The target is 6-phospho-3-hexuloisomerase from Archaea.

Target sequence: MATISEHINDILDRVSEATKSADFKKLERVVYVILRSQRIFFVGVGRSGLIARFAAHRLAHMGFRVYVVGETITPAATAHDTLIAISGSGESEYTVNIAEKAHSLGAYIIAITANSESRLVRLANTVIIIPAKRESLKVDEKDFLVRQIIGSYEPFSAESGIFEIAATVILEAITRKLSEILAENSLTKRLPI

Starting binder sequence: RRRSVSDDDRERVVAFARALIRAARRTGSADAIRRAYQAVWDLEDRFDIDFDEDDLSFFLNAR

Predicted complex (target, then binder):
Amino acid sequence: MATISEHINDILDRVSEATKSADFKKLERVVYVILRSQRIFFVGVGRSGLIARFAAHRLAHMGFRVYVVGETITPAATAHDTLIAISGSGESEYTVNIAEKAHSLGAYIIAITANSESRLVRLANTVIIIPAKRESLKVDEKDFLVRQIIGSYEPFSAESGIFEIAATVILEAITRKLSEILAENSLTKRLPI
Amino acid sequence: RRRSVSDDDRERVVAFARALIRAARRTGSADAIRRAYQAVWDLEDRFDIDFDEDDLSFFLNAR
């Protein structure tokens, strides 16, 4: 039986490994794309939707024009805009359909996902792969699908939530880099109420 | 506008992009800085340049 301290350390170790696997050159491209964009749209479902809202709030506080798709006021995207789509599987129907629509409207698509072989990746202009550390299990696809259908999908395995936590860390690092770039003049860095 | 860009022409566009970003940073205006990156994107599109990782690193980390 693990102590709470051991659980904290295990989570931090897994998140650290996942974030170190990220392609830092692509993270710099994400920063550049955000800076050049007129508006930033976020999309995600479940915990990825919560991460999308968290990141959107951070960018909005810095003066970016930011929207979360599915909230009350979301304008139509244009070729001057960027969509950041967050999906661990890269196969969430809602997220992929929104990314397809945004792509057809000319928006730049950034995908944050754990799955390099996903529909979301095939749509994206820039892809950030955040692999959650996985136990090396080669399970029969029939057994996997059967477990999903009967509701035996394990929600709290050692890998549960690691993608989302790692995505949050990466988005916070992007936010800090943006703040550093935009805060070159210290005279403009007063906190709004 | 060109179909392809020589290495010398590319370097001139990159140098101009760096100058735009530096000038905007000197203003201390977040809006001016974002406008500079939007203008850099217009250069990228107009000249059919794909800025590489070294170019982006200079744009983001330049003093």

All structures and binding changes below are computed predictions, not measurements.

Does the D50R mutant of the starting binder show enhanced predicted binding?

Prediction: No, binding is essentially unaltered. The binder's D50 sits in a loop with no steady target contact. Arginine brings a positive charge near the target's R29, at no evident cost. The starting design remains the baseline.

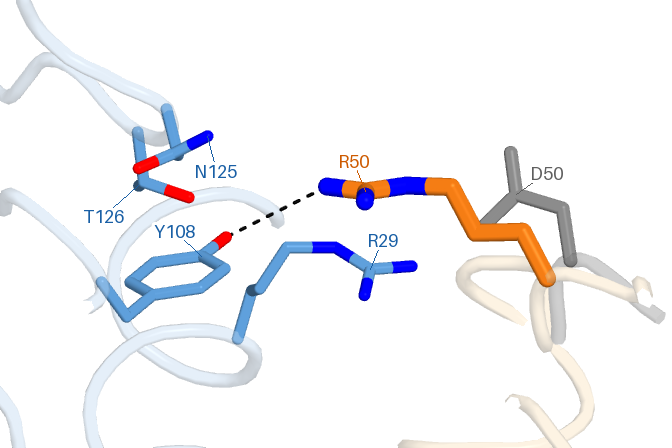
D50R near target R29, Y108, N125 and T126, with the old side chain gray, the new one orange and target residues blue. These views use one predicted model apiece and draw its polar contacts as dashes; some don't hold up in repeat predictions, and the text doesn't count them.

Does D45N, in the binder's second helix, improve predicted binding?

Prediction: Yes. The mutation removes a negative charge with little change in shape. Neither aspartate nor asparagine touches the target consistently, so the contacts do not explain the gain. D45N joins the baseline.

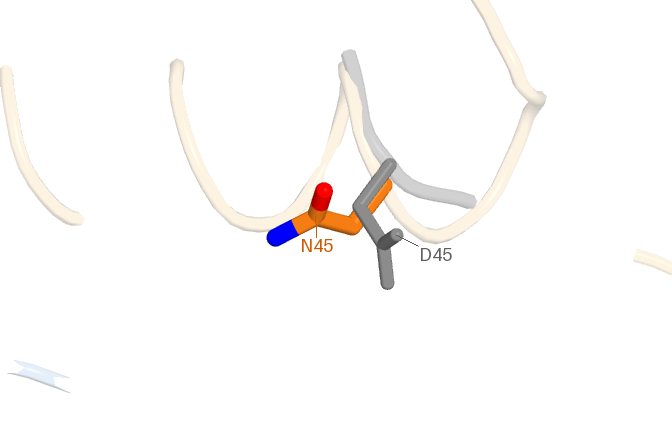
D45N, with no target residue close enough to be drawn.

What effect does Y37Q have on how well the binder recognises the target?

Prediction: Recognition suffers greatly. The binder's Y37, in the second helix, rests against target Y32, L35, R36 and I181. With glutamine, no reliable bound arrangement emerges. A flexible polar side chain probably cannot replace the ring on this largely nonpolar patch. Tyrosine stays.

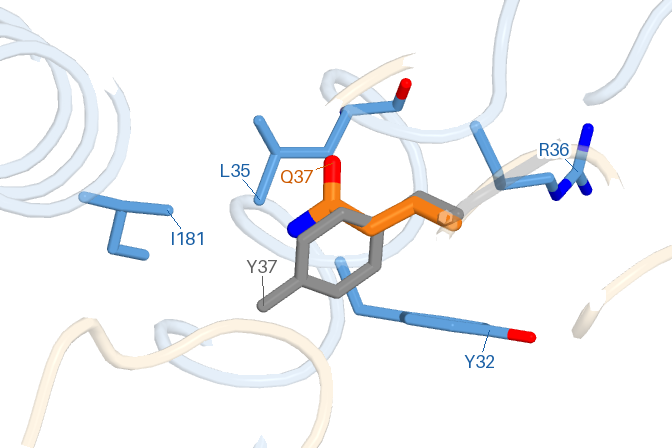
Y37Q laid onto the earlier design's pose, beside target Y32, L35, R36 and I181.

How does the V40A mutant bind compared with the baseline?

Prediction: It is expected to bind more tightly. Valine, in the binder's second helix, leans on target Y32, whereas alanine only grazes it. The binder's F51 now reaches that tyrosine, suggesting that the smaller side chain lets its neighbours settle around the ring. V40A is carried forward.

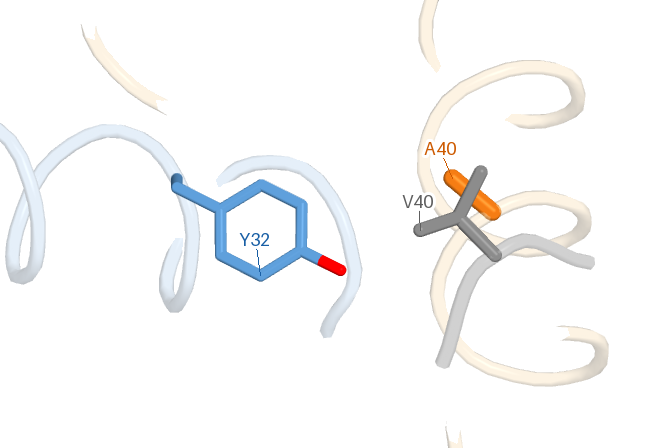
V40A beside target Y32.

Would L56F, in the third helix, make the binder better?

Prediction: Probably not; it looks far worse. Phenylalanine touches target R29 and Y32, as leucine does. The binder's E53 gains a salt bridge to R29, but its F51 loses a backbone hydrogen bond to the same residue. The rigid ring may be too bulky here, disturbing the nearby loop. Leucine stays.

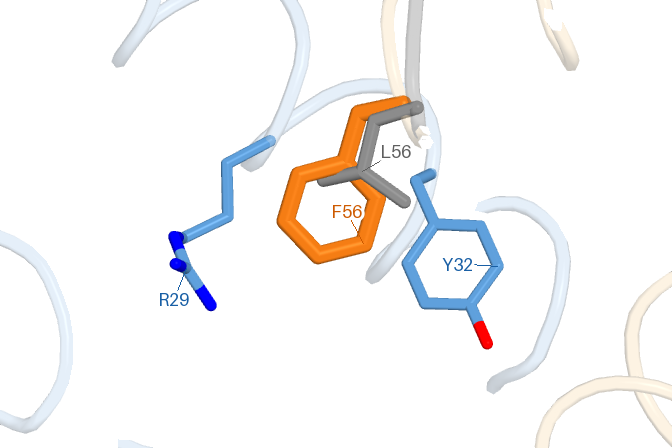
L56F beside target R29 and Y32.

True or false: Y37F would boost the binder's predicted affinity.

Prediction: False; modelled affinity stays level. Phenylalanine keeps the contacts with target Y32, L35 and R36, while the binder's W41 picks up one with target H80. The ring, more than its hydroxyl, appears to be what this patch needs. The baseline keeps tyrosine.

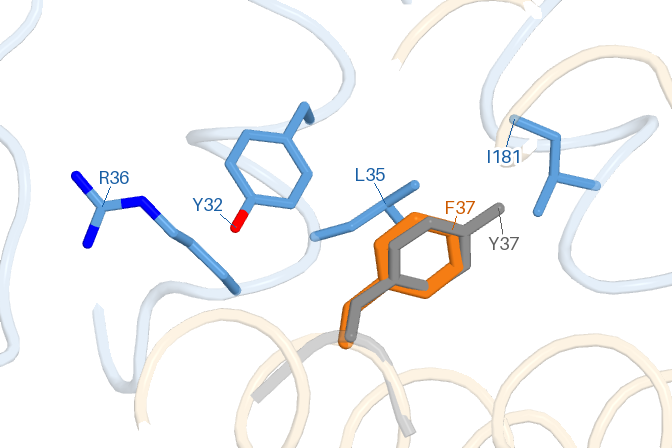
Y37F among target Y32, L35, R36 and I181.

Does the L56V mutant show enhanced predicted binding?

Prediction: No, binding is about the same. Valine still meets target R29 and Y32 and adds E28, although the binder's F51 slips off Y32. Position 56 seems to tolerate a smaller aliphatic side chain much better than an aromatic one. The mutation is not retained.

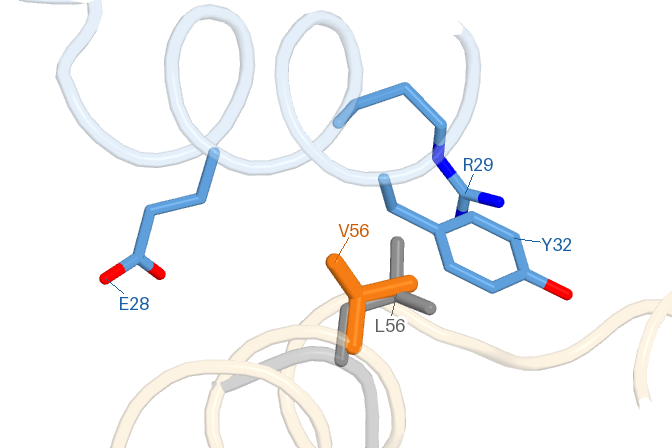
L56V beside target E28, R29 and Y32.

Does F59M, in the binder's third helix, improve predicted binding?

Prediction: No, it is roughly neutral. Phenylalanine lies against target Y32, while methionine finds no lasting partner. Elsewhere, the binder's E44 settles against Y32 and its W41 against target H80. Either these contacts compensate or the ring contributes little. The baseline is unchanged.

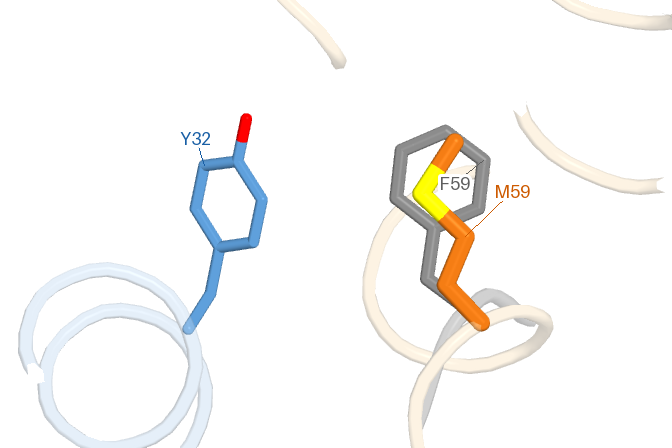
F59M near target Y32.

How does W41G affect the binder's recognition of the target?

Prediction: Recognition improves. Tryptophan, in the second helix, lies against target R36. Glycine gives up that contact but makes a backbone hydrogen bond to target Y32. The binder's E44 gains packing against Y32 and a salt bridge to R36, and its Q38 hydrogen-bonds to the backbone of target S37.

Glycine usually destabilises a helix, but removing the bulky ring plausibly lets these polar groups approach their partners. W41G joins the baseline.

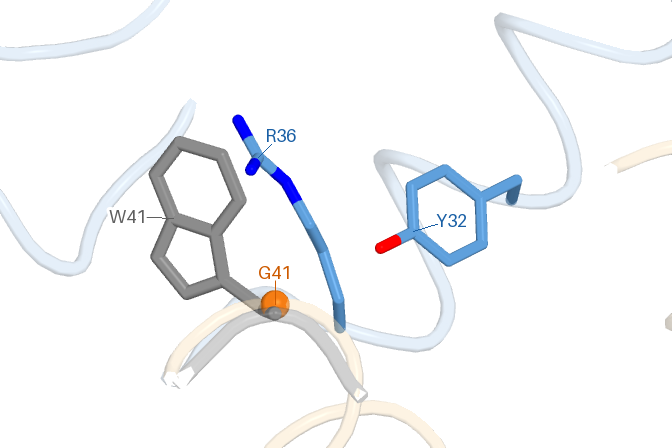
W41G beside target Y32 and R36.

How does the F51R mutant bind compared with the baseline?

Prediction: It is expected to bind far more weakly. This binder loop residue keeps its backbone hydrogen bond to target R29 but no longer packs against Y32. Binder G28, I33 and Y37 also lose their contacts with target N185, I181 and R36, respectively.

L56V loses the same contact between F51 and Y32 harmlessly, so the likelier cause is a wider disturbance from replacing a nonpolar ring with a charge. Phenylalanine stays.

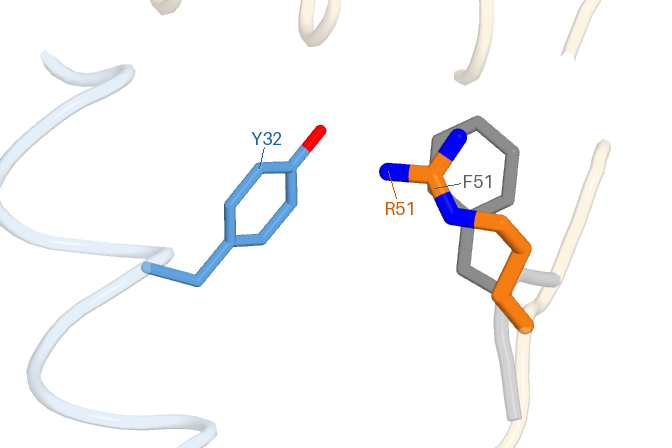
F51R beside target Y32.

Would D50R make the binder better now that it carries D45N, V40A and W41G?

Prediction: Probably not; it looks unchanged. Aspartate again has no steady partner. Arginine now lies against target R29 despite their like charges, and the binder's E44 loses its salt bridge to target R36. The new packing may offset these costs. The baseline keeps aspartate.

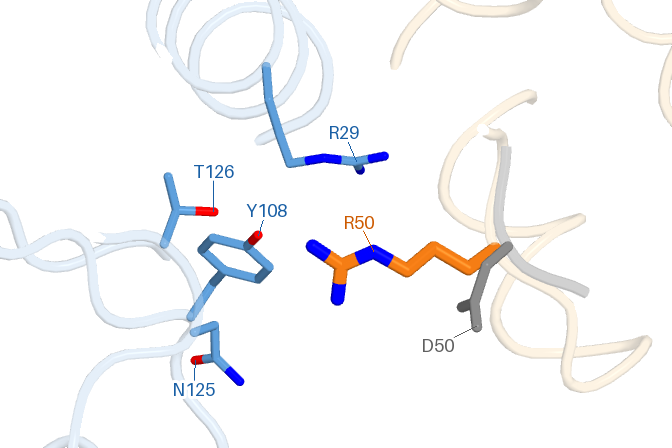
D50R near target R29, Y108, N125 and T126.

True or false: A30M, in the second helix, would boost the binder's predicted affinity.

Prediction: False; modelled affinity goes down. Alanine touches target L182, and methionine reaches M62 and G63 as well. However, the binder's R34 shifts its hydrogen bond from the backbone of target M62 to that of S37. Binder G28 loses its backbone hydrogen bond to target N185, and binder I33 leaves target I181. The longer side chain may wedge this end of the interface apart, and it is not kept.

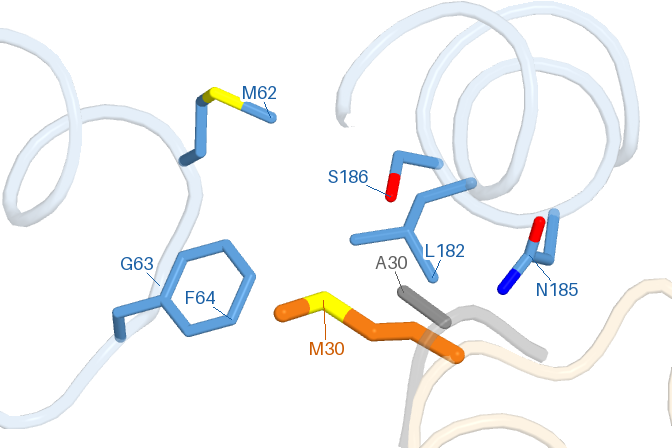
A30M near target M62, G63, F64, L182 and N185.

Does the binder's Q38L mutant show enhanced predicted binding?

Prediction: No, binding is reduced. Glutamine, in the second helix, touches target R36 and hydrogen-bonds to the backbone of S37. Leucine contacts R36, S37 and the target's own Q38, but its side chain cannot make that bond. Binder G28, A30 and R34 also lose their links to target N185, L182 and M62, respectively. This polar edge appears to prefer a hydrogen-bonding partner, and glutamine stays.

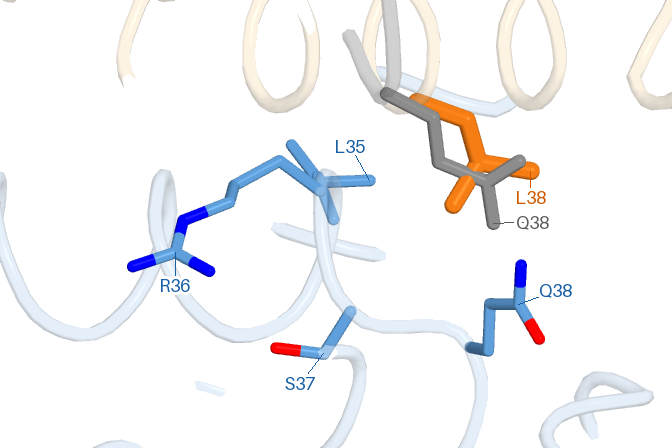
Binder Q38L beside target L35, R36, S37 and Q38.

Does Y37W improve predicted binding?

Prediction: No, it makes binding much worse. Tryptophan keeps tyrosine's contacts with target Y32, L35 and I181 but misses R36. Binder R25, G28 and A30 lose hold of target I181, N185 and L182, respectively. The double ring is probably too large for a site that accepts tyrosine or phenylalanine. The baseline stands.

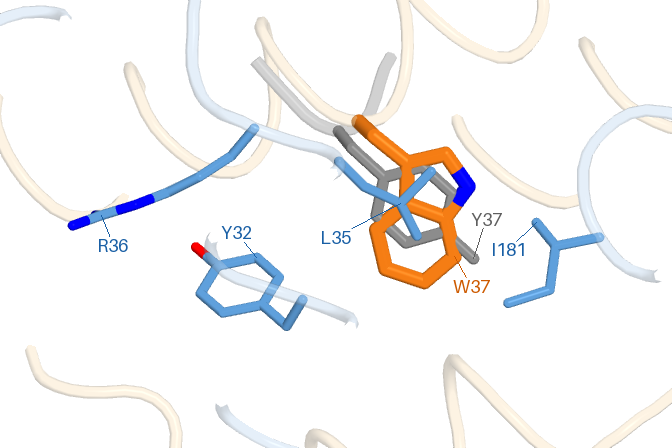
Y37W among target Y32, L35, R36 and I181.

What does E44D, in the binder's second helix, do to recognition of the target?

Prediction: Recognition suffers. Aspartate preserves the salt bridge to target R36 but loses glutamate's hydrogen bond and packing with Y32. The bond from binder G28 to target N185 also disappears. One carbon shorter, aspartate apparently cannot serve both partners, so glutamate stays.

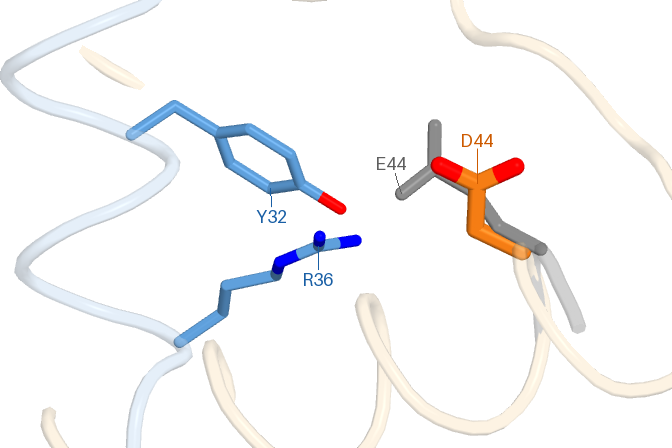
E44D beside target Y32 and R36.

The best design carries V40A, W41G and D45N. It is predicted to bind far better than the starting binder, with a confidently modelled interface.

Final binder sequence: RRRSVSDDDRERVVAFARALIRAARRTGSADAIRRAYQAAGDLENRFDIDFDEDDLSFFLNAR

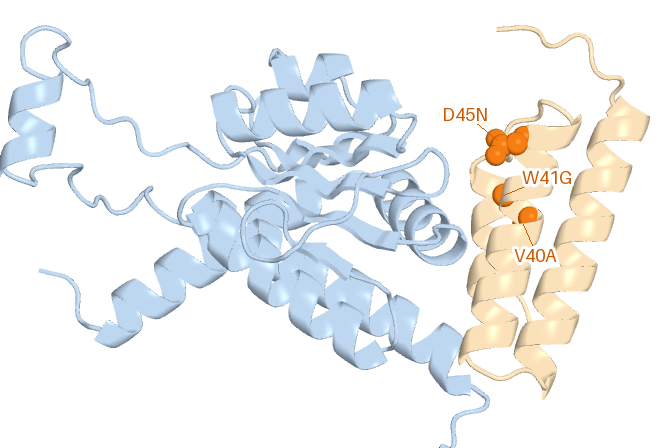
The final complex, with the target pale blue, the binder pale orange and the side chains that differ from the start as orange spheres.

The predictions favor a binder that fits closely around target Y32 and its neighbours R29, L35, R36 and I181. On the binder, that means a single aromatic ring at 37, phenylalanine at 51 and leucine or valine at 56. Small residues at 40 and 41 seem to make room, while glutamate at 44 spans target Y32 and R36 and glutamine at 38 reaches the backbone of target S37.

Alanine is preferred to methionine at binder position 30, near where binder G28 bonds to target N185, a link that several poorer mutants lose. Asparagine is favored over aspartate at 45 for no visible reason, and positions 50 and 59 tolerate the changes tried.

The predictions argue against extra bulk at binder positions 30, 37 and 56, glutamine or arginine in place of the rings at 37 and 51, a nonpolar side chain at 38 and a shorter acid at 44.